User: The target is [Ribosomal protein bS18]-alanine N-acetyltransferase from Alteromonadaceae.

Target sequence: MHIQLVSDTSCKRALAQAHGIHEASQFKPWSFATFADCTTAPYFGALAIKDDQVVGYALVLEVVDEATLMDIAVDKRCRQEGIGRALVEYVKQHAQHNKMTSMWLEVRASNIGAINLYEHTGFEHIEVRKGYYQTANGKEDAQIMKASL

Starting nanobody, numbered sequentially: EVQLQASGGGLVQAGGSLRLSCAASGRTNFILIHAWFRQAPGKEREFVTAIQIGPRRASYTDSVKGRFTISRDNAKNTVYLEMNSLKPEDTAVYYCATGYFNDWDGPYDAEYYDYWGQGTQVTVSS

Here is the predicted structure of the unmutated complex.
């Protein structure tokens, strides 16, 4: 398993695989066109590749000196293999190289697994945003977290 | 906390143009969507336009399509509304708003926006 940045030379098939993971992971998934736009400036995208297949991705926005982890997902069939941690560490390092001084994220309060991952990769809790996420039955709170880079 | 300062309103003749600005300050790293709403005397506040920072997608209410353009300067955390071919029915107080959510279906509903500016008056004379 290795991680690579999204590039012009092999984007379509790999991005389609990543978008499939996004669709399976999101209550309201983005279109492919919107997803692909979030791999270009001011965003960057990272893909986790295992056995020539995309098994995870992360999308990051960089504005001035602050990065935001916009979306991250791992193929459900590849759970518990450290792919999520590898993606987070990769995008933190890449954002630091791009002179970002912090990385922020928002995560559903009910997503205990992701919160634990973020806590173990240097993110700390900052605040709770009431009713931030849409659900089938209404709204769900968001946990705001930050890492220094 | 995010604070929004709207400016650029004024009195203009029908057919004229105005440029509104909305400067965001405070903790702005989670402003994913920025919108303009307007409220005419005796009417409910209505959606005008929104822009999302990520894919830079802009949405417009039908009555302003082709006349209004929203844009964003990320370095200044400022959103602009270029209003051309103004009509008397565009007369309203224009409010800028911003939110932290990543919901593509939400830009039209005021309840999805967490922070609001004080508004700027636009008056279009016939």
């Amino acid at each position: 398993m290795h991680i690579q940045l999204v590039s012009d030379t092999s984007c379509k098939r790999a991005l389609a695989q990543a978008h499939g993971i996004h669709e399976a992971s999101q209550f309201k998934p983005w279109s492919f066109a919107t997803f692909a736009d979030c791999t270009t400036a001011p965003y960057f995208g990272a893909l986790a590749i295992k056995d020539d297949q995309v098994v995870g991705y992360a999308l990051v926005l960089e504005v001035v000196d602050e990065a935001t982890l916009m979306d991250i997902a791992v193929d459900k069939r590849c759970r518990q293999e450290g792919i999520g941690r590898a993606l987070v560490e990769y995008v933190k390092q890449h954002a630091q190289h791009n002179k970002m001084t912090s990385m922020w994220l928002e995560v559903r309060a009910s997503n205990i697994g992701a919160i634990n991952l973020y806590e173990h990769t240097g993110f700390e809790h900052i605040e709770v945003r009431k009713g931030y996420y849409q659900t089938a039955n209404g709204k769900e709170d968001a946990q705001i977290m930050k890492a220094s880079l | 906390e995010v604070q929004l300062q709207a400016s650029g309103g004024g009195l203009v003749q029908a057919g004229g143009s105005l440029r509104l600005s909305c400067a965001a300050s405070g903790r702005t790293n989670f402003i994913l969507i920025h919108a303009w709403f307007r409220q005419a005397p005796g009417k409910e506040r209505e959606f005008v336009t929104a822009i999302q920072i990520g894919p830079r997608r802009a949405s417009y209410t039908d009555s302003v399509k082709g006349r209004f353009t929203i844009s964003r300067d990320n370095a200044k955390n400022t959103v602009y509304l270029e209003m051309n071919s103004l009509k008397p029915e565009d007369t309203a107080v224009y409010y800028c708003a911003t939110g932290y959510f990543n919901d593509w279906d939400g830009p039209y509903d005021a309840e999805y926006y967490d922070y609001w500016g004080q508004g700027t008056q636009v008056t279009v004379s016939s």

Reply: All structures and binding effects here are predicted from modelled interfaces, not measured.

User: Binder Tyr100, in CDR3, hydrogen-bonds to target Arg129 and packs against Tyr132. Which direction does binding move with Y100T?

Reply: Upward, in the prediction, so this mutant becomes the current lead. Thr100 keeps the Tyr132 contact and adds a hydrogen bond to it. Binder Arg56 gains a salt bridge with target Asp37, and binder Arg27 no longer sits near the like-charged target Arg129. The smaller side chain may let the nanobody settle more comfortably.

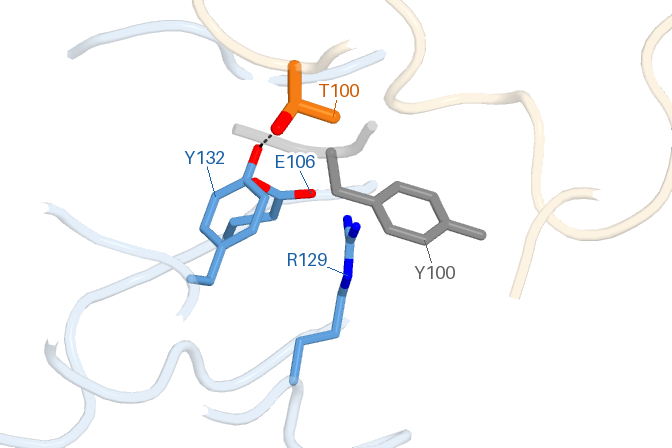
Y100T near target Glu106, Arg129 and Tyr132, with the old side chain gray, the new one orange and target residues blue. In every panel, a dashed line is a polar contact in that particular model; some don't hold up in repeat predictions, and the text doesn't count them.

User: In CDR1, Asn29 lies against target Trp104 and makes a backbone hydrogen bond to Thr68, while Gln52 in CDR2 has no stable contact. How would N29R+Q52N change the interaction?

Reply: It would likely weaken it. No reliable pose emerges, and this pair alone cannot show which change is responsible.

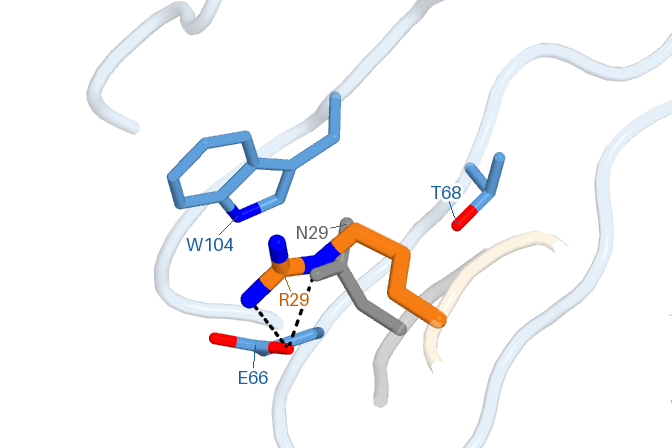
N29R beside target Glu66, Thr68 and Trp104.

User: So if I introduce N29R+R56L, altering Asn29 again along with the CDR2 arginine that pairs with target Asp37, does binding go down?

Reply: Yes, it is predicted to drop sharply. The placement is uncertain, but leucine cannot form a salt bridge, which plausibly adds to any cost at position 29.

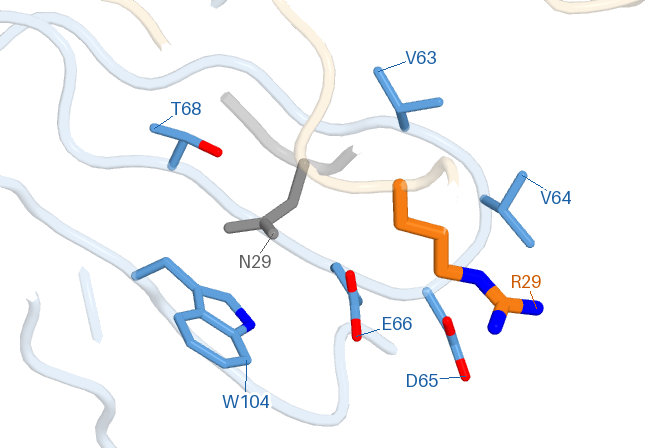
N29R with target Val63, Val64, Asp65, Glu66, Thr68 and Trp104.

User: Leu32 in CDR1 rests on target Met70, and Arg56 still pairs with Asp37. Which way does binding move with L32F+R56T?

Reply: Steeply downward in the model, with no dependable pose. Both mutants lacking Arg56 fare badly, suggesting that its charge matters in the current lead, though neither isolates it.

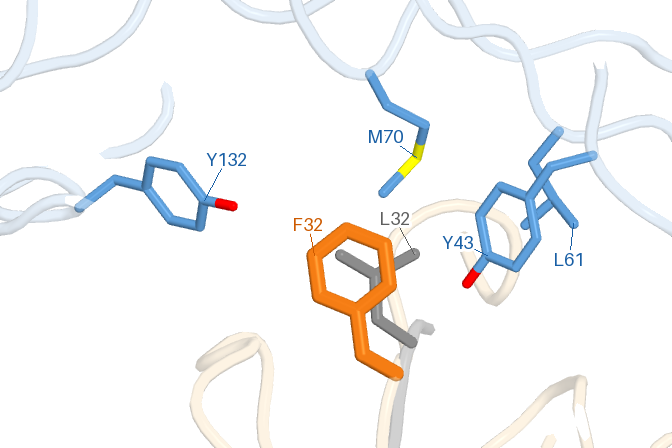
L32F among target Tyr43, Leu61, Met70 and Tyr132.

User: Arg57 in CDR2 has no persistent target contact in the current lead. How would R57L affect the interaction?

Reply: It is expected to weaken it. The mutant has no trustworthy pose, and the contacts don't explain the loss.

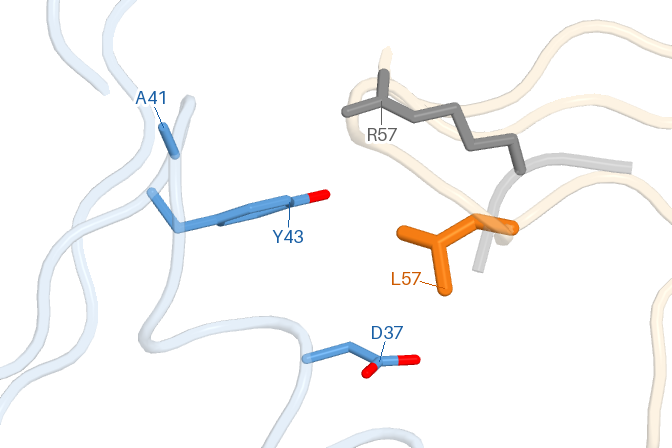
R57L near target Asp37, Ala41 and Tyr43.

User: If I introduce N29R by itself, replacing the asparagine against target Thr68 and Trp104, does binding go down?

Reply: Yes, predicted binding drops, and the pose is unresolved. Arginine is thus unfavorable on its own, perhaps too long for this spot. The drop is milder than with N29R+R56L, implying that R56L carries its own cost.

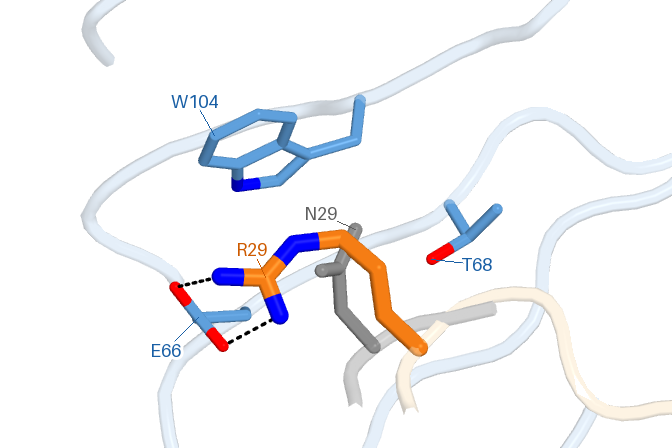
N29R alongside target Glu66, Thr68 and Trp104.

User: Arg27 in CDR1 leans on target Trp104, and Phe101 in CDR3 only grazes Lys28. Where does binding go with R27S+F101Y?

Reply: Downward, by prediction, without a clear pose. Serine may be too short to cover the tryptophan ring, but the added hydroxyl at 101 could also contribute.

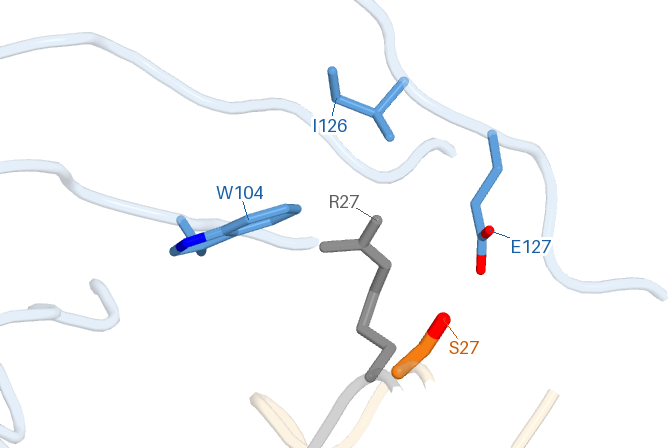
R27S near target Trp104, Ile126 and Glu127.

User: Asn29 sits at target Thr68 and Trp104, and Asn102 in CDR3 just brushes Trp30 and Thr34. How would N29V+N102Y change the interaction?

Reply: The model says it would strengthen it, and both changes join the current lead. Val29 packs against target Glu66 and Trp104, while Tyr102 spreads across Trp30, Thr34, Cys38 and Tyr43. A compact hydrophobic group and a broad ring probably cover these surfaces better than small polar amides, though the credit cannot be divided.

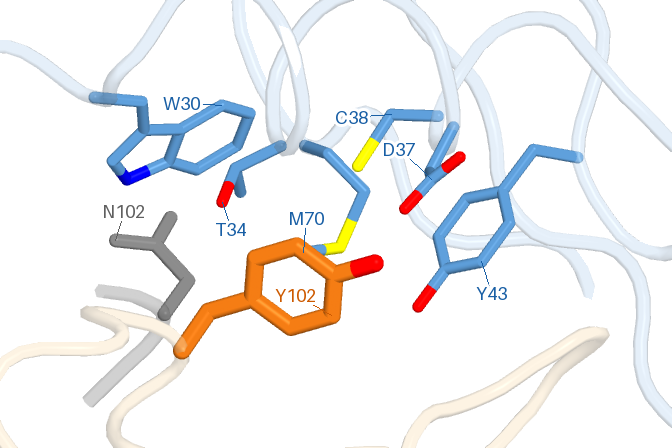
N102Y with target Trp30, Thr34, Asp37, Cys38, Tyr43 and Met70.

User: Phe30 in CDR1 nestles among target Thr68, Trp104, Leu105, Glu106 and Ile144. If I introduce F30V+Y102S, also replacing the new tyrosine, does binding go down?

Reply: Yes, the predicted fall is large, and no convincing pose remains. Two well-packed rings shrink at once, probably leaving too little surface to hold the target.

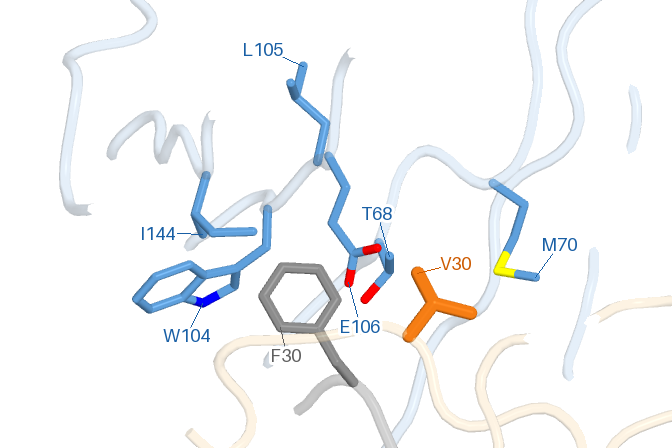
F30V amid target Thr68, Met70, Trp104, Leu105, Glu106 and Ile144.

User: Arg27 now has a salt bridge to target Glu127 besides touching Trp104, and Pro55 in CDR2 meets Tyr43. Which direction does binding move with R27S+P55W?

Reply: Downward, as computed. Ser27 scarcely reaches Glu127, and Trp55 finds no lasting partner. The lost charge pairing and packing probably both matter, and the tryptophan's bulk adds no contact in return.

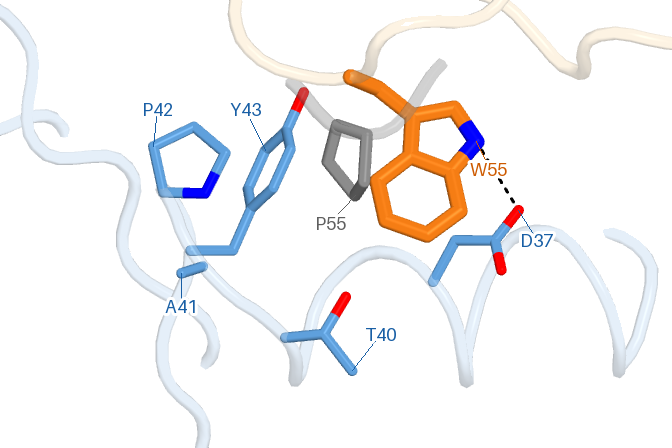
P55W near target Asp37, Thr40, Ala41, Pro42 and Tyr43.

User: How would P55M+Y102T change things, given Pro55 on target Tyr43 and Tyr102 across Trp30, Thr34, Cys38 and Tyr43?

Reply: It would weaken the modelled interaction. Met55 lies against target Asp37 instead, and Thr102 contacts only Trp30, with a hydrogen bond. That bond apparently cannot make up for the lost coverage, although removing proline may also loosen CDR2.

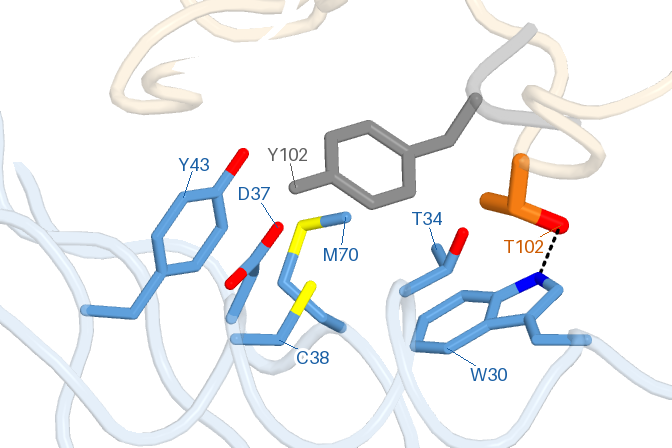
Y102T with target Trp30, Thr34, Asp37, Cys38, Tyr43 and Met70.

User: Neither Asp103 nor Asp105 in CDR3 holds a steady target contact. If I introduce D103A+D105V, does binding go down?

Reply: Yes, heavily, according to the prediction, and the pose is uncertain. Direct contacts don't account for this; the aspartates may support the loop's shape or charge balance.

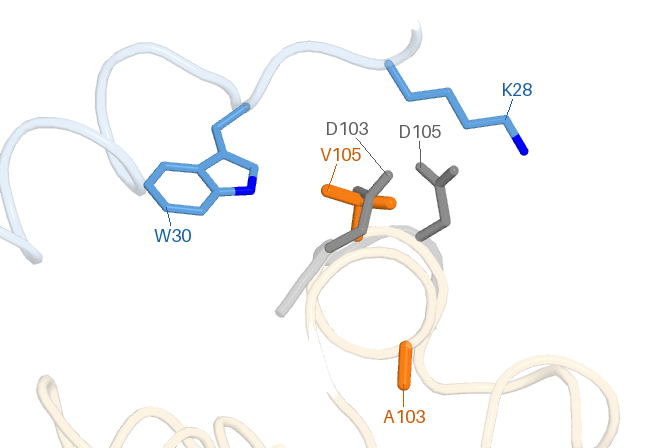
D103A+D105V near target Lys28 and Trp30.

User: Also in CDR3, Asp114 forms a salt bridge with target Arg129, while Asp103 has no regular partner. Which way does binding move with D103K+D114F?

Reply: Far downward in the prediction, with no reliable placement. Phenylalanine cannot keep the salt bridge, and lysine reverses the charge at 103, so either could be costly.

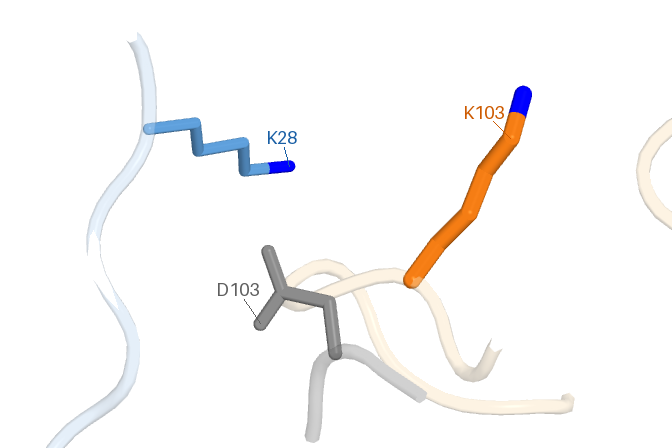
D103K near target Lys28, with the mutant laid onto the earlier design's pose.

User: Leu32 touches target Met70, and the binder's own Trp104, in CDR3, makes only glancing contact with target Thr34. How would L32F+W104G change the interaction?

Reply: It is predicted to strengthen it, making this the current lead. Phe32 reaches both Leu61 and Met70, a hydrophobic patch suited to a ring, while Gly104 has no stable contact. Binder Phe101 now packs on target Trp30, Thr34 and Cys38, and binder Tyr102 leaves Thr34, Cys38 and Tyr43. Glycine may free CDR3 to rearrange, though neither change is isolated. The earlier loss with L32F+R56T now points more toward R56T.

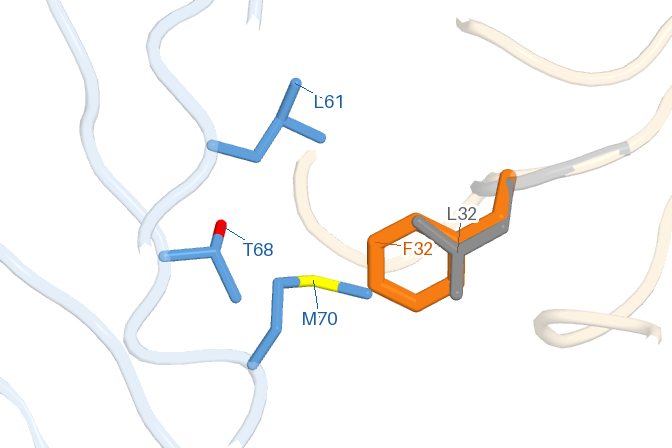
L32F beside target Leu61, Thr68 and Met70.

User: Val29 packs against target Glu66 and Trp104. If I introduce V29R, does binding go down?

Reply: Yes, expected binding drops a long way. Arg29 does form a salt bridge with Glu66 and keeps touching Trp104. However, binder Arg27 loses target Trp104, framework Asn74 loses target Val63, and binder Asp103 loses its packing on target Trp30. The long side chain seems to displace the nanobody, costing more than the salt bridge returns.

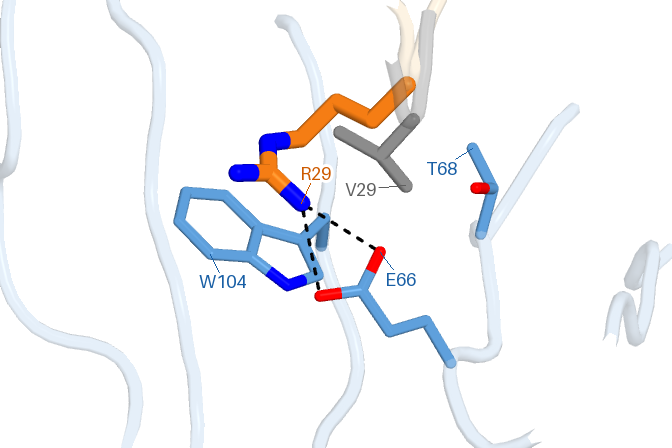
V29R beside target Glu66, Thr68 and Trp104.

User: Ile53 in CDR2 packs on target Tyr43 and Leu61, with a backbone hydrogen bond to Tyr43. Asp103 now touches Trp30 and hydrogen-bonds to Ser31 and Thr34. Where does binding go with I53K+D103N?

Reply: Sharply downward in the model, which finds no secure pose. Lysine would bring charge into a hydrophobic patch, and neutral asparagine may accept those hydrogen bonds less well. Their separate effects are unknown.

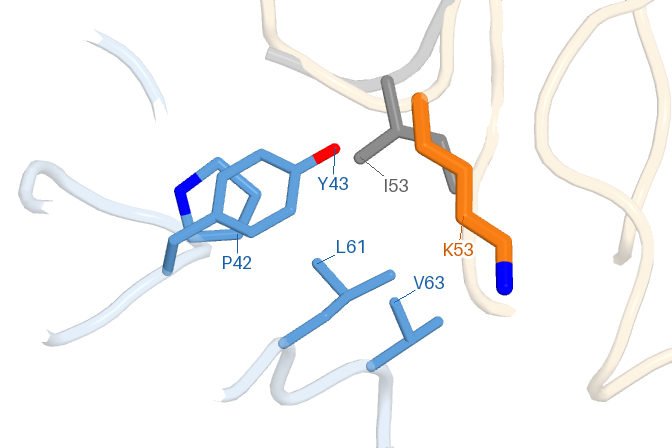
I53K near target Pro42, Tyr43, Leu61 and Val63, with the mutant laid onto the earlier design's pose.

User: How would F30K+D103E change the interaction, with Phe30 tucked between target Trp104 and Ile144, and Asp103 bonded to Ser31 and Thr34?

Reply: It would greatly weaken it, as predicted, leaving the pose undefined. Lysine is probably a poor substitute for a packed ring, and glutamate keeps the charge but may overshoot the aspartate's partners.

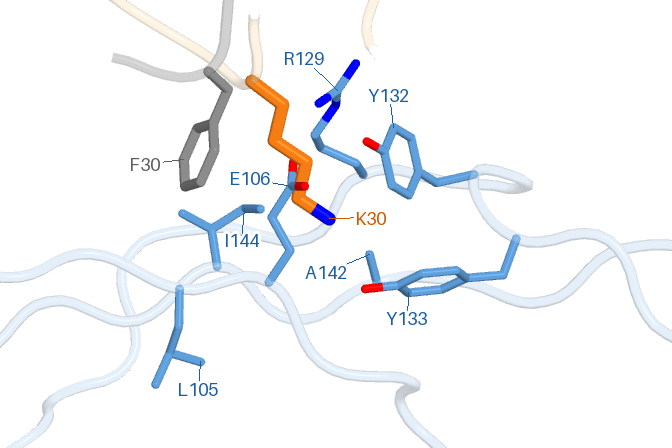
F30K among target Leu105, Glu106, Arg129, Tyr132 and Ile144, with the mutant laid onto the earlier design's pose.

User: Val29 remains on target Glu66 and Trp104, and Arg57 only skims Thr34 and Asp37. If I introduce V29R+R57L, does binding go down?

Reply: Yes, the computed drop is large. Arg29 again pairs with Glu66, Leu57 has no steady contact, and binder Arg56 regains its salt bridge to target Asp37. Yet binder Arg27 slips off target Trp104, and binder Asp103 loses packing on target Thr34. V29R alone does similar damage, so it is the likely main cause.

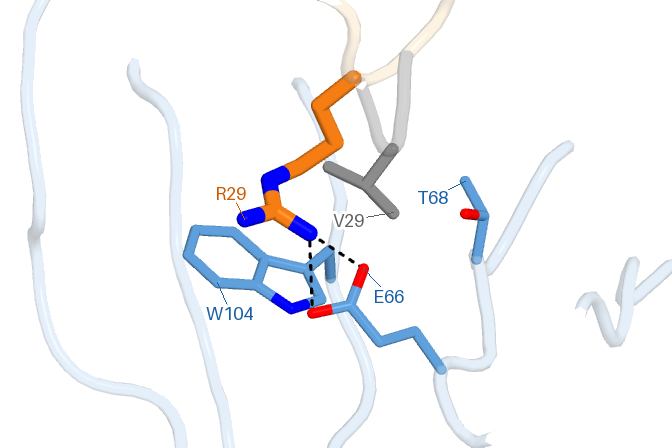
V29R next to target Glu66, Thr68 and Trp104.

User: Which design is best overall?

Reply: The one carrying N29V+L32F+Y100T+N102Y+W104G. It is predicted to bind far better than the start, with moderate confidence in its interface.

Its sequence: EVQLQASGGGLVQAGGSLRLSCAASGRTVFIFIHAWFRQAPGKEREFVTAIQIGPRRASYTDSVKGRFTISRDNAKNTVYLEMNSLKPEDTAVYYCATGTFYDGDGPYDAEYYDYWGQGTQVTVSS

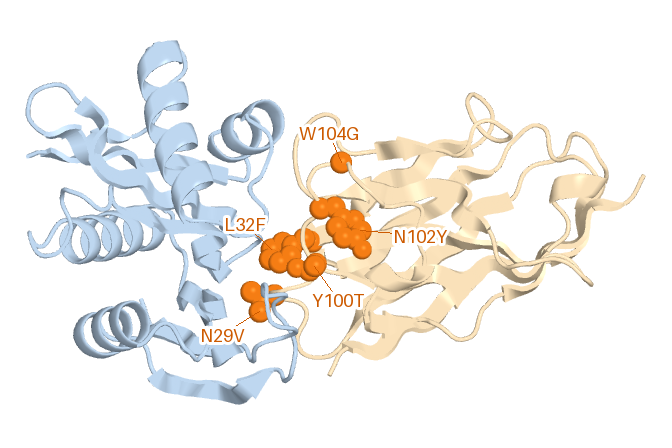
The whole final complex, with the target pale blue, the binder pale orange and side chains that differ from the start as orange spheres.

User: What does this target want from a binder?

Reply: The predictions favor hydrophobic packing on the target's strands: compact Val29 against Trp104, aromatic Phe30 between Trp104 and Ile144, Phe32 on Leu61 and Met70, and Ile53 on Tyr43 and Leu61. They also favor a CDR3 ring over target Trp30, Thr34 and Cys38, supplied first by Tyr102 and finally by Phe101, with glycine at binder position 104.

The preferred polar contacts pair binder Thr100 with target Tyr132, Asp103 with Ser31 and Thr34, Arg27 with Glu127, and Asp114 with Arg129.

The clearest thing to avoid is arginine at 29, even when it makes a salt bridge. Leucine at 57 is also disfavored. On evidence from paired changes only, the predictions discourage shrinking the packed rings, putting lysine at 30 or 53, and replacing Arg27, Pro55, Arg56 or Asp103.